# Reshaping a nanobody's interface with a nucleotidyltransferase domain

The surface covered by this nanobody ran from a cluster of acidic side chains on strands and a loop, across a glycine-containing turn, to a helix bearing both hydrophobic and charged residues. It belonged to a polymerase beta nucleotidyltransferase domain-containing protein from the Parcubacteria group.

Target sequence: MISVPLLSQEFAELASERGLVLGVLFGSQATGKTHAQSDIDIGFIAERRLGLREIAELQEELMTKTGYGNIELVDLKNAPPLLLKKVAEEGVLLYEQEVDLFNRFKVYSIKLYMEARPLYKLQGASIQSFIKRHA

Starting nanobody (VHH): QVQLQESGGGLVQAGGSLRLSCAVSGIAVSSASMYWYRQAPGKQRELVAIIQRRGYTHYADSAKGRFTISRDNTKNTVYLQMDNLKPEDTAVYYCNAKQGFASYWGQGTQVTVSS

Computed backbone of the complex, before any changes:
């Protein structure tokens, strides 16, 4: 079982060093639907766009500091609306640079998803039509 | 005994394409984060692409839009599709598997892009 306080503490230390403004635990560890091999999914936002090496280094540092080997970092600035909605609905806050930042993120993410929702419904209907034609 | 074996390198004209393969034994590719690195002569090794355990992919700016990392769980193999190759892509390309705290490396495959 993972310790959210430990994750939050170690994330906050890295955030001050690397310019992270938001950290959110999501997925199975956030919902409690875990397996023996469950990943630790952490979404982040940084002040500036981080390069591939920087993200990989952050992930490794967090793994080392926490002792958890299955941490995967996801850059929320590059995430699609459906993933942002998942993080907003399921997420457990690890770190926010400013009070209420996560709440503002949630509002933004839900709005973005609702704006994209007609496209998702069209995609679903197209899949169902394909399945029916080839059944 | 985890083993990674790269293949698919070679000499190619600028603007051409190559697909690198990394055959993995000893672990399932789906249980690890898989990385492609490259190292040109006299330069530091640089990270090119990642495919995470859940399938999310990430690319260096130098590779974005031209390279695609993918995997085939049934063949236990990771690929790097490299399109619109440039002379500056000339390097030895290495496959790396990270599973928890363990890290496993292949021996590399040479890619040479002529102008």
């Amino acid at each position: 079982m993972i310790s959210v306080p430990l994750l939050s503490q170690e994330f906050a230390e890295l955030a001050s060093e690397r310019g992270l403004v938001l950290g959110v635990l999501f997925g199975s560890q956030a919902t409690g639907k875990t397996h023996a091999q469950s990943d630790i999914d952490i979404g982040f936002i940084a002040e500036r766009r981080l390069g591939l090496r920087e993200i990989a280094e952050l992930q490794e540092e967090l793994m080392t500091k926490t002792g958890y080997g299955n941490i995967e970092l996801v850059d929320l600035k590059n995430a699609p609306p459906l993933l942002l909605k998942k993080v907003a609905e399921e997420g457990v806050l690890l770190y926010e640079q400013e009070v209420d930042l996560f709440n503002r993120f949630k509002v933004y993410s839900i709005k973005l998803y609702m704006e994209a929702r007609p496209l998702y419904k069209l995609q679903g209907a197209s899949i169902q039509s394909f399945i029916k034609r080839h059944a | 005994q985890v083993q990674l074996q790269e293949s698919g390198g070679g000499l190619v004209q600028a603007g051409g394409s190559l697909r690198l393969s990394c055959a993995v034994s000893g672990i399932a590719v789906s249980s690890a984060s898989m990385y492609w690195y490259r190292q040109a002569p006299g330069k530091q090794r640089e990270l090119v692409a990642i495919i995470q355990r859940r399938g999310y992919t990430h690319y260096a700016d130098s590779a974005k839009g031209r390279f695609t990392i993918s995997r085939d769980n049934t063949k236990n193999t990771v690929y790097l599709q490299m399109d619109n190759l440039k002379p500056e892509d000339t390097a030895v390309y290495y496959c790396n598997a990270k599973q928890g705290f363990a890290s496993y490396w292949g021996q590399g495959t040479q890619v040479t892009v002529s102008s």

Every structure and binding outcome described here was computed, and none was measured. Residues are numbered sequentially along each chain, without an antibody numbering scheme.

In the starting model, the nanobody's CDR2 faced the target's acidic Asp39, Asp41 and Glu72. Its Leu47, Ile50 and His58 gathered around target Leu52, while CDR3 reached target Glu60, Met63 and the turn from Gly67 to Gly69. Each new design was made from the best one so far, called the baseline, and compared with it.

## CDR2 and CDR3 opposite the target's acids

The first design combined Tyr56Arg in CDR2 with Lys98Arg in CDR3. Tyr56 had rested against target Leu83, and Lys98 had formed a salt bridge with target Glu60. In predicted binding, this variant outperformed the starting nanobody.

Arg56 gave up the leucine contact and formed salt bridges with target Asp41 and Glu72, while Arg98 kept the bridge to Glu60. Arginine's broad, positively charged guanidinium group can engage neighboring carboxylates, so the new pairing at position 56 was a plausible source of the gain, although neither mutation was tested alone. Both were carried into the baseline.

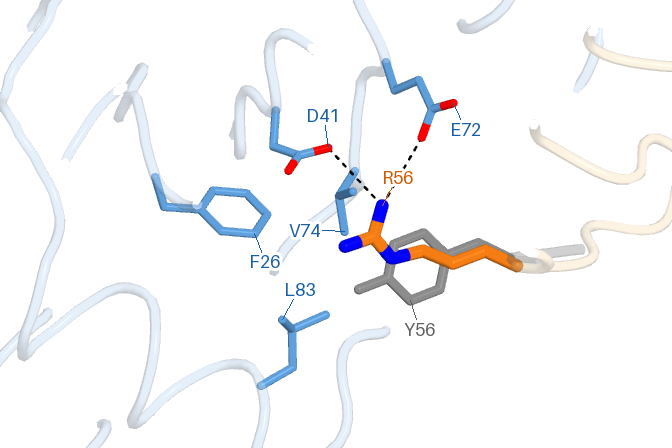
Tyr56Arg beside target Asp41, Glu72, Val74 and Leu83, with the old side chain in gray, the new one in orange and target residues in blue. Each close-up shows one of several predicted models, with close polar atoms joined by dashes; the text goes by what most predictions agree on, which may be fewer bonds.

## Along the helix and the adjoining turn

Tyr35Met changed a CDR1 residue that only grazed Gln59 on the target helix. Predicted affinity after this mutation was reduced. Met35 made no lasting contact with the target, but so small a loss hardly explained the result. The aromatic ring may have helped support the nanobody's own binding loops. The baseline kept Tyr35.

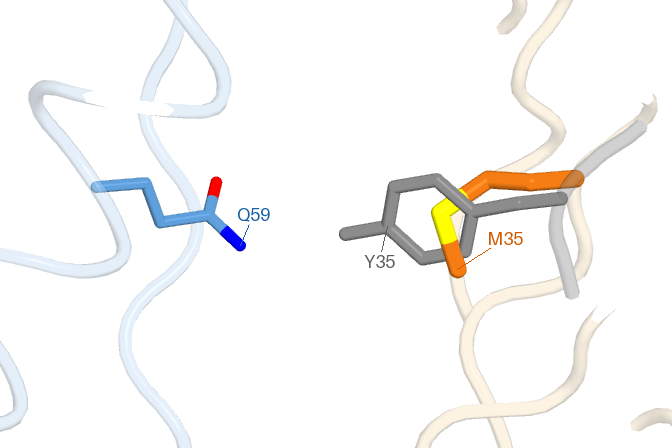
Tyr35Met next to target Gln59.

Gly100Tyr put a large ring into CDR3, where glycine had lightly brushed target Met63 and Gly69. Once it was made, the modelled interaction was severely undermined. The nanobody could no longer be placed reliably on the target, leaving no new contacts to interpret. Glycine takes little room and allows unusual backbone angles, but the model did not establish that either property mattered here. The mutation was dropped.

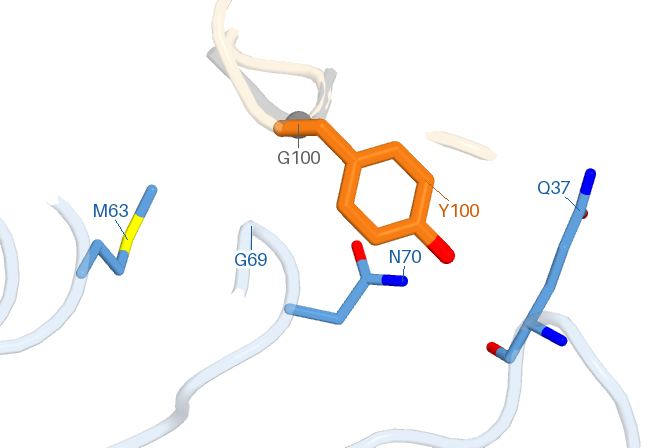
Gly100Tyr, overlaid on the baseline pose, with target Gln37, Met63, Gly69 and Asn70.

The next design paired Arg53Ile with Phe101Ile. In CDR2, Arg53 had formed a salt bridge with target Asp39 and a hydrogen bond to the backbone of target Gln37, while its own backbone bonded to target Glu72. In CDR3, Phe101 had lain against target Met63, Gly67, Tyr68 and Gly69. Here the mutations sharply lowered predicted binding.

No dependable arrangement of the complex emerged. Isoleucine offers neither arginine's charge nor phenylalanine's flat face, so either loss could have been responsible. Neither mutation was kept.

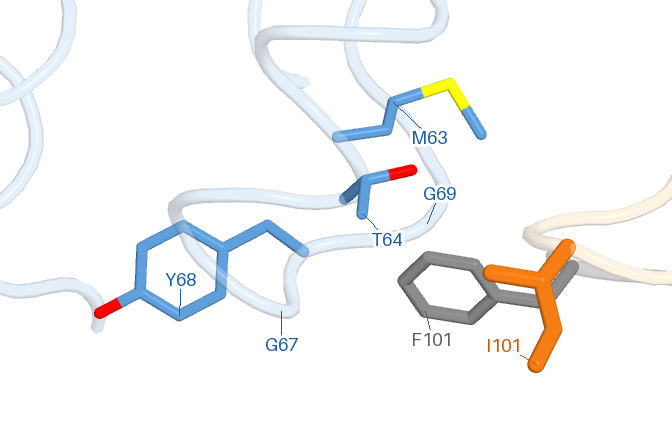
Phe101Ile, superimposed on the baseline pose, near target Met63, Thr64, Gly67, Tyr68 and Gly69.

Tyr35Ile returned to the CDR1 tyrosine at the edge of target Gln59. When it was applied, binding was expected to weaken greatly, and the model gave no trustworthy placement for the nanobody. With both methionine and isoleucine faring worse than tyrosine, hydrophobicity alone seemed insufficient at this position. A structural role for the ring would fit both results, though the target contacts could not confirm it. Tyr35 stayed.

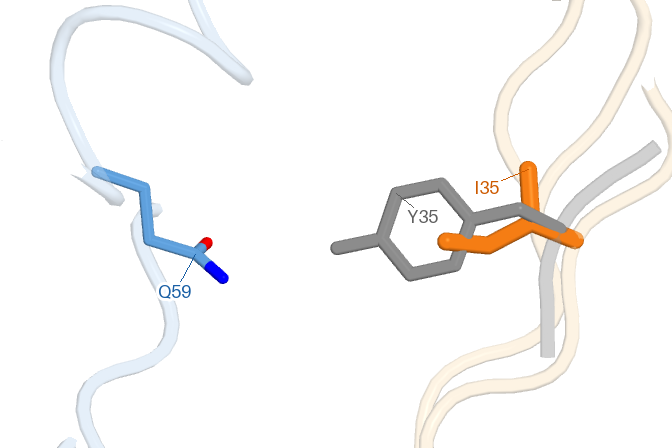
Tyr35Ile beside target Gln59.

Gly100Thr placed a small, branched side chain where glycine had skimmed target Met63 and Gly69. This variant's computed binding fell far below the baseline's. Its position on the target was uncertain, so contacts offered no explanation. Threonine branches close to the backbone and may have restricted the shape of CDR3. The baseline retained glycine.

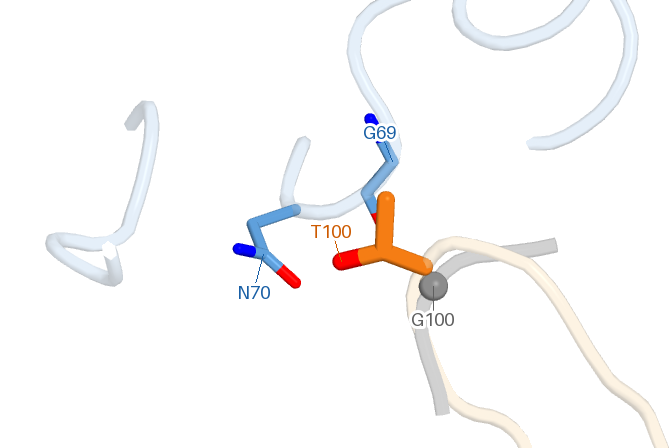
Gly100Thr, laid onto the baseline pose, with target Gly69 and Asn70.

Arg53Gly and Phe101Gly together removed the side chain that reached target Gln37 and Asp39 and the ring that covered target Met63 and the turn. Predicted affinity after these mutations was greatly reduced, and no reliable complex was found. Besides giving up contacts, the glycines may have made both loops more flexible. As with the isoleucine pair, the effects of the two positions could not be separated, and the design was set aside.

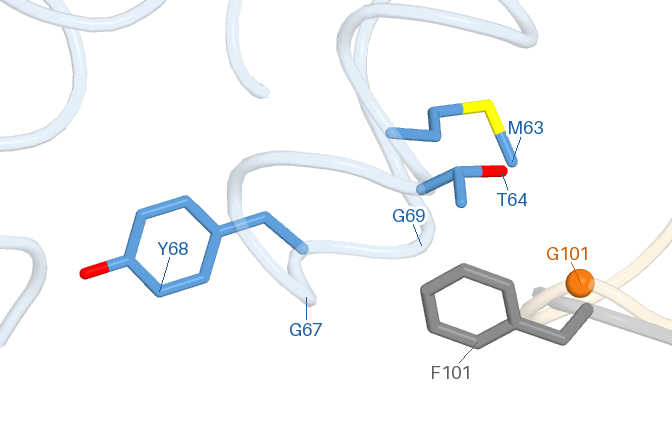
Phe101Gly, overlaid on the baseline pose, with target Met63, Gly67, Tyr68 and Gly69.

## CDR2 from the leucine patch to the aspartates

Tyr59His altered a CDR2 residue that made only glancing contact with target Leu52. Once it was made, the predicted interaction was preserved at about the baseline level. His59 touched the leucine just as lightly, suggesting that this peripheral site could accommodate either ring. With no clear gain, Tyr59 remained.

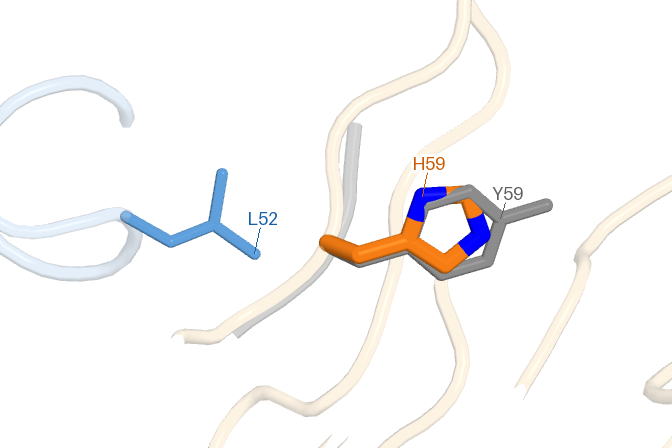
Tyr59His near target Leu52.

Arg54Lys exchanged one positive side chain for another. In the baseline, Arg54 lay against target Asp39 and close to the like charge of target Lys86, and it no longer showed the salt bridge to target Asp41 seen in the starting model. Here the mutation raised predicted binding.

Lys54 kept the Asp39 contact, restored the bridge to Asp41 and no longer sat close to Lys86. Its more compact charged tip may have fitted better beside the nanobody's Arg56 while easing repulsion from the target lysine. Lys54 joined the baseline.

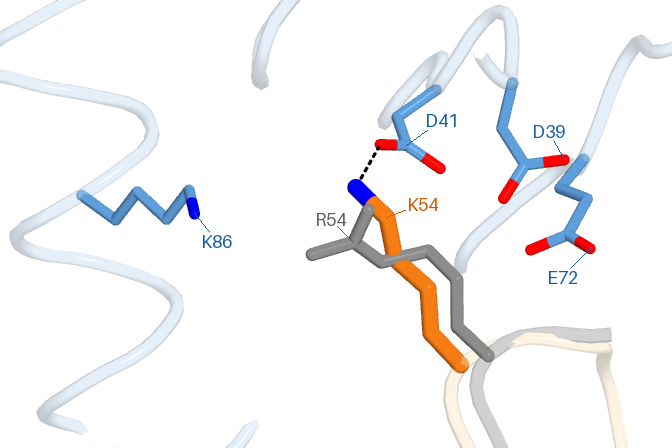
Arg54Lys among target Asp39, Asp41, Glu72 and Lys86.

## The charged side chains of CDR2 and CDR3

Arg53Asp was combined with Lys at position 98, through Arg98Lys. Arg53 had engaged target Gln37, Asp39 and Glu72, and Arg98 had paired with target Glu60. When these mutations were applied, the hold on the target was expected to weaken drastically.

The model could not settle on a binding orientation. Placing a negative charge opposite target Asp39 was the likelier cause, since lysine at position 98 had bridged to Glu60 in the starting nanobody. The design did not isolate that effect, however, and both arginines were retained.

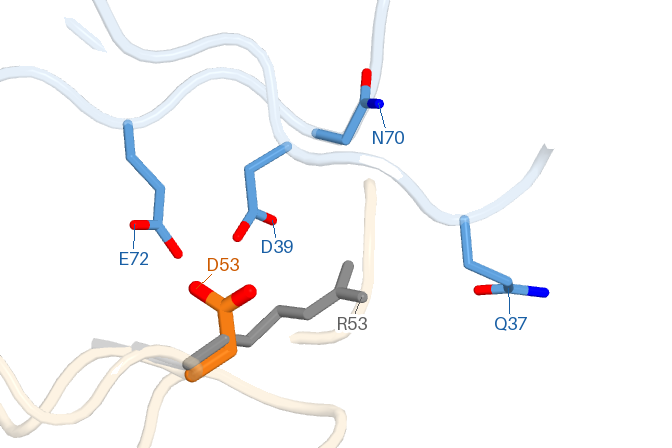
Arg53Asp, superimposed on the baseline pose, with target Gln37, Asp39, Asn70 and Glu72.

Arg98Val and Phe101Val changed the CDR3 residues that met target Glu60 and the patch around target Met63, respectively. In computed binding, the variant underperformed the baseline by a wide margin, and it had no well-defined place on the target. Valine cannot form a salt bridge and covers much less surface than a phenyl ring, so CDR3 may have lost both of its main attachments. The share due to each was unknown, and neither mutation was adopted.

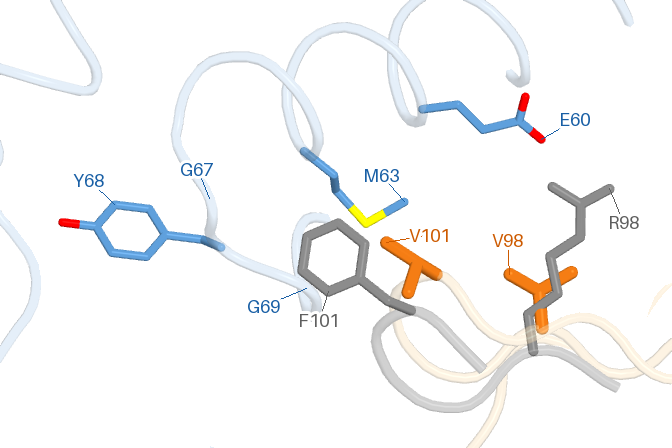
Phe101Val and Arg98Val with target Glu60, Met63, Gly67, Tyr68 and Gly69.

Another design joined Arg56Lys with Arg98Asn. Arg56 had bridged target Asp41 and Glu72 while leaning on target Val74, and Arg98 had bridged target Glu60. Modelled affinity after the pair was much reduced.

The complex was too uncertain for its contacts to be read. Lysine might span two carboxylates less readily than arginine, and the short, neutral asparagine could not replace an ion pair. Either change might have accounted for the loss, and the baseline stood.

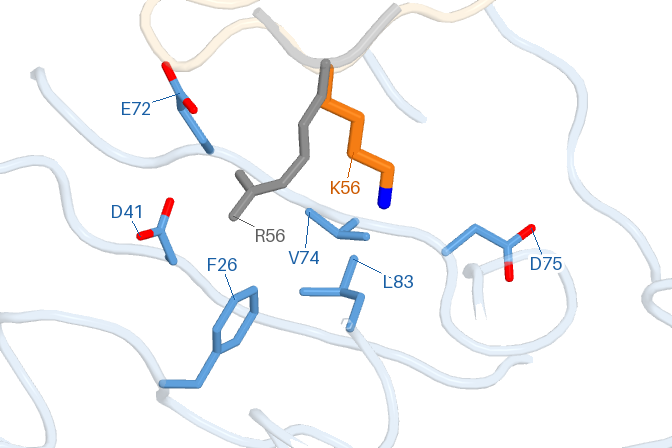
Arg56Lys, laid onto the baseline pose, near target Asp41, Glu72, Val74 and Leu83.

Arg53His changed only the arginine that contacted target Gln37, Asp39 and Glu72. Once it was made, the predicted interaction was badly undermined.

His53 still touched Asp39 and formed a hydrogen bond with it, but the salt bridge and the hydrogen bonds to Gln37 and Glu72 were gone. Histidine is shorter than arginine and mostly uncharged near neutral pH. This single mutation therefore suggested that the site needed reach and positive charge, consistent with the paired designs that put isoleucine, glycine or aspartate there. Arg53 was kept.

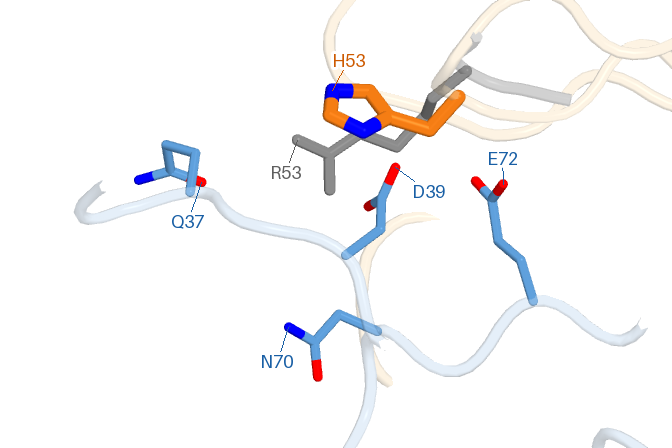
Arg53His beside target Gln37, Asp39, Asn70 and Glu72.

Lys54His and Arg56Lys altered both of the nanobody's salt-bridge partners for target Asp41. Lys54 had also touched target Asp39, while Arg56 had reached target Glu72 and Val74. Here the mutations lowered computed binding steeply, leaving no credible placement for the nanobody.

Weaker pairing with the acidic cluster was a reasonable explanation. Both designs containing Arg56Lys had fared poorly, but each carried another mutation, so the lysine alone could not be blamed. The baseline was unchanged.

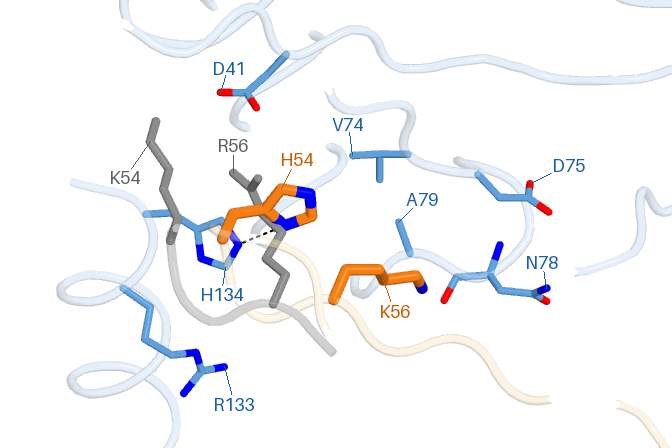
Arg56Lys and Lys54His with target residues including Asp41, Val74, Asp75 and Asn78.

## Around the target's Leu52, Asp39 and Asn70

His58Met replaced a polar CDR2 ring that had rested on target Leu52. When it was applied, binding was expected to strengthen.

Met58 lay against the same leucine, so the gain involved no new partner. Methionine's flexible, nonpolar chain probably fitted the leucine more closely and cost less to remove from water than histidine did. Met58 was carried into the baseline.

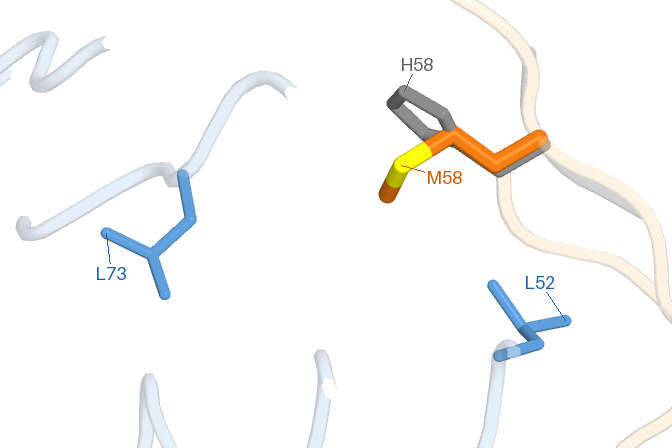
His58Met next to target Leu52 and Leu73.

Lys54Gln removed the charge from a residue that touched target Asp39 and formed a salt bridge with target Asp41. The variant's predicted binding roughly matched the baseline's.

Gln54 lost the bridge but stayed against Asp39 and formed a hydrogen bond with it, which may have compensated. Positive charge thus appeared dispensable here, and lysine's earlier advantage may have owed something to removing arginine from the vicinity of target Lys86. Lys54 stayed in the baseline.

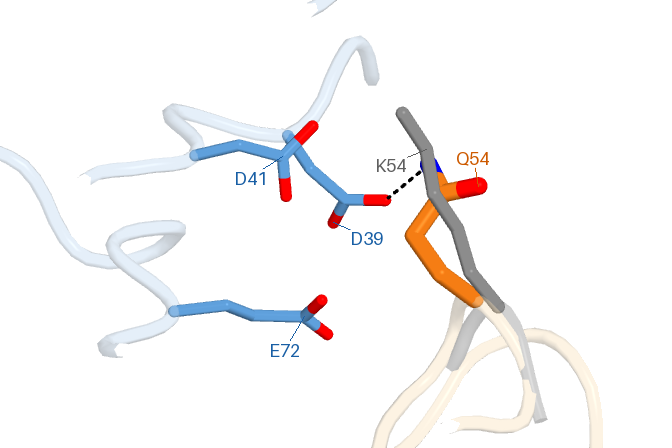
Lys54Gln with target Asp39, Asp41 and Glu72.

Gly100Tyr was tried again, now on a baseline containing Lys54 and Met58. The glycine still made only faint contact with target Met63 and Gly69. Predicted affinity after the mutation was essentially unchanged.

Tyr100 settled against target Gly69 and Asn70 without a clear benefit, and it was not adopted. The position evidently had room for a ring, so bulk alone could not explain the earlier loss. Better contacts in CDR2 may have made the complex more tolerant, although the local contacts did not account for the difference.

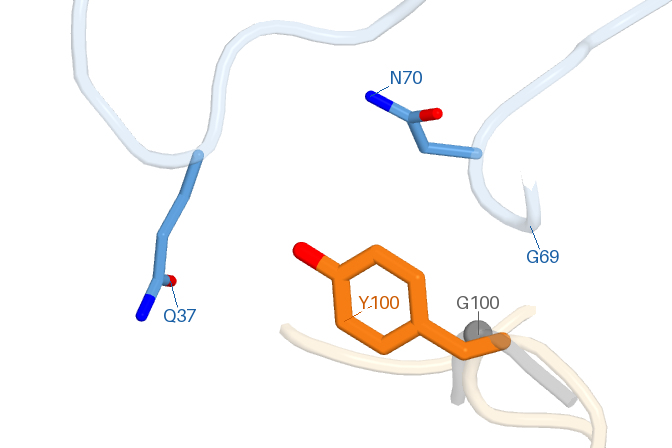
Gly100Tyr beside target Gln37, Gly69 and Asn70.

Ile50Asp put a carboxylate in place of a CDR2 side chain that had nestled against target Leu52. Once it was made, the modelled interaction was severely weakened, and the nanobody could not be positioned with confidence. Aspartate probably disrupted the hydrophobic cluster, since burying a charge against leucine costs hydration and offers no polar partner in return. Ile50 was retained.

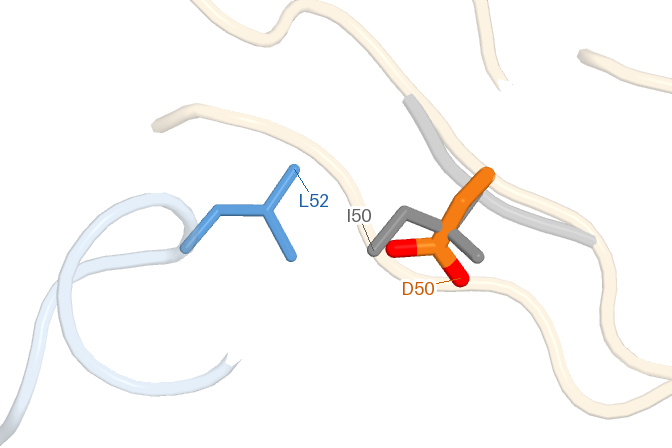
Ile50Asp, overlaid on the baseline pose, next to target Leu52.

## The interface as a whole

The best design carried Arg54Lys, Tyr56Arg, His58Met and Lys98Arg. Its predicted binding was far better than the starting nanobody's, and its interface was modelled with confidence.

Final nanobody: QVQLQESGGGLVQAGGSLRLSCAVSGIAVSSASMYWYRQAPGKQRELVAIIQRKGRTMYADSAKGRFTISRDNTKNTVYLQMDNLKPEDTAVYYCNARQGFASYWGQGTQVTVSS

The framework also took part in this model. Its Leu47 and Ala60 touched target Leu52, and its Asp61 formed a salt bridge with target Arg49, although the nanobody's Lys64 remained close to that same positive residue. In CDR2, Gln52 still lay against target Glu72 and formed a hydrogen bond to the backbone of target Leu73.

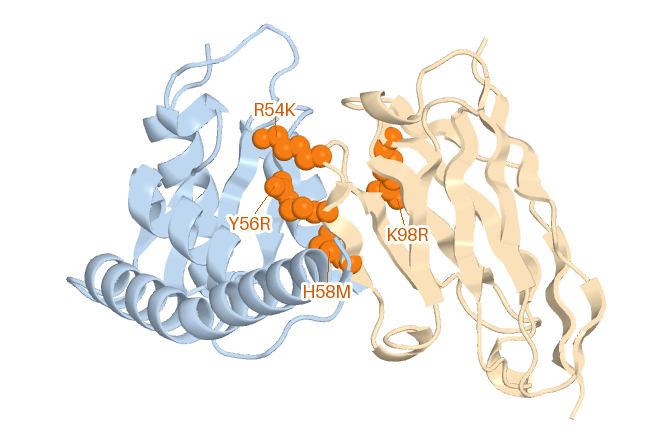
The whole final complex, with the target in pale blue, the nanobody in pale orange and the side chains that differ from the start as orange spheres.

Opposite the target's acidic cluster, the predictions favored arginine at nanobody positions 53 and 56, with the clearest evidence for Arg53. Position 54 did better with lysine than with arginine and accepted glutamine about equally well. Around target Leu52, they favored nonpolar side chains, notably the nanobody's Ile50 and Met58. In CDR3, the best model kept a positive residue at 98 for target Glu60 and an aromatic ring at 101 for target Met63 and the turn, though these positions were changed only in combinations.

The predictions argued against shortening or neutralizing the nanobody's Arg53, placing an acid at position 50, removing Arg98 and Phe101 together, or replacing Tyr35 with methionine or isoleucine despite its slight contact. Position 59 tolerated histidine. Glycine remained the safest choice at 100, where threonine fared poorly and the predicted effect of tyrosine depended on the rest of the binder.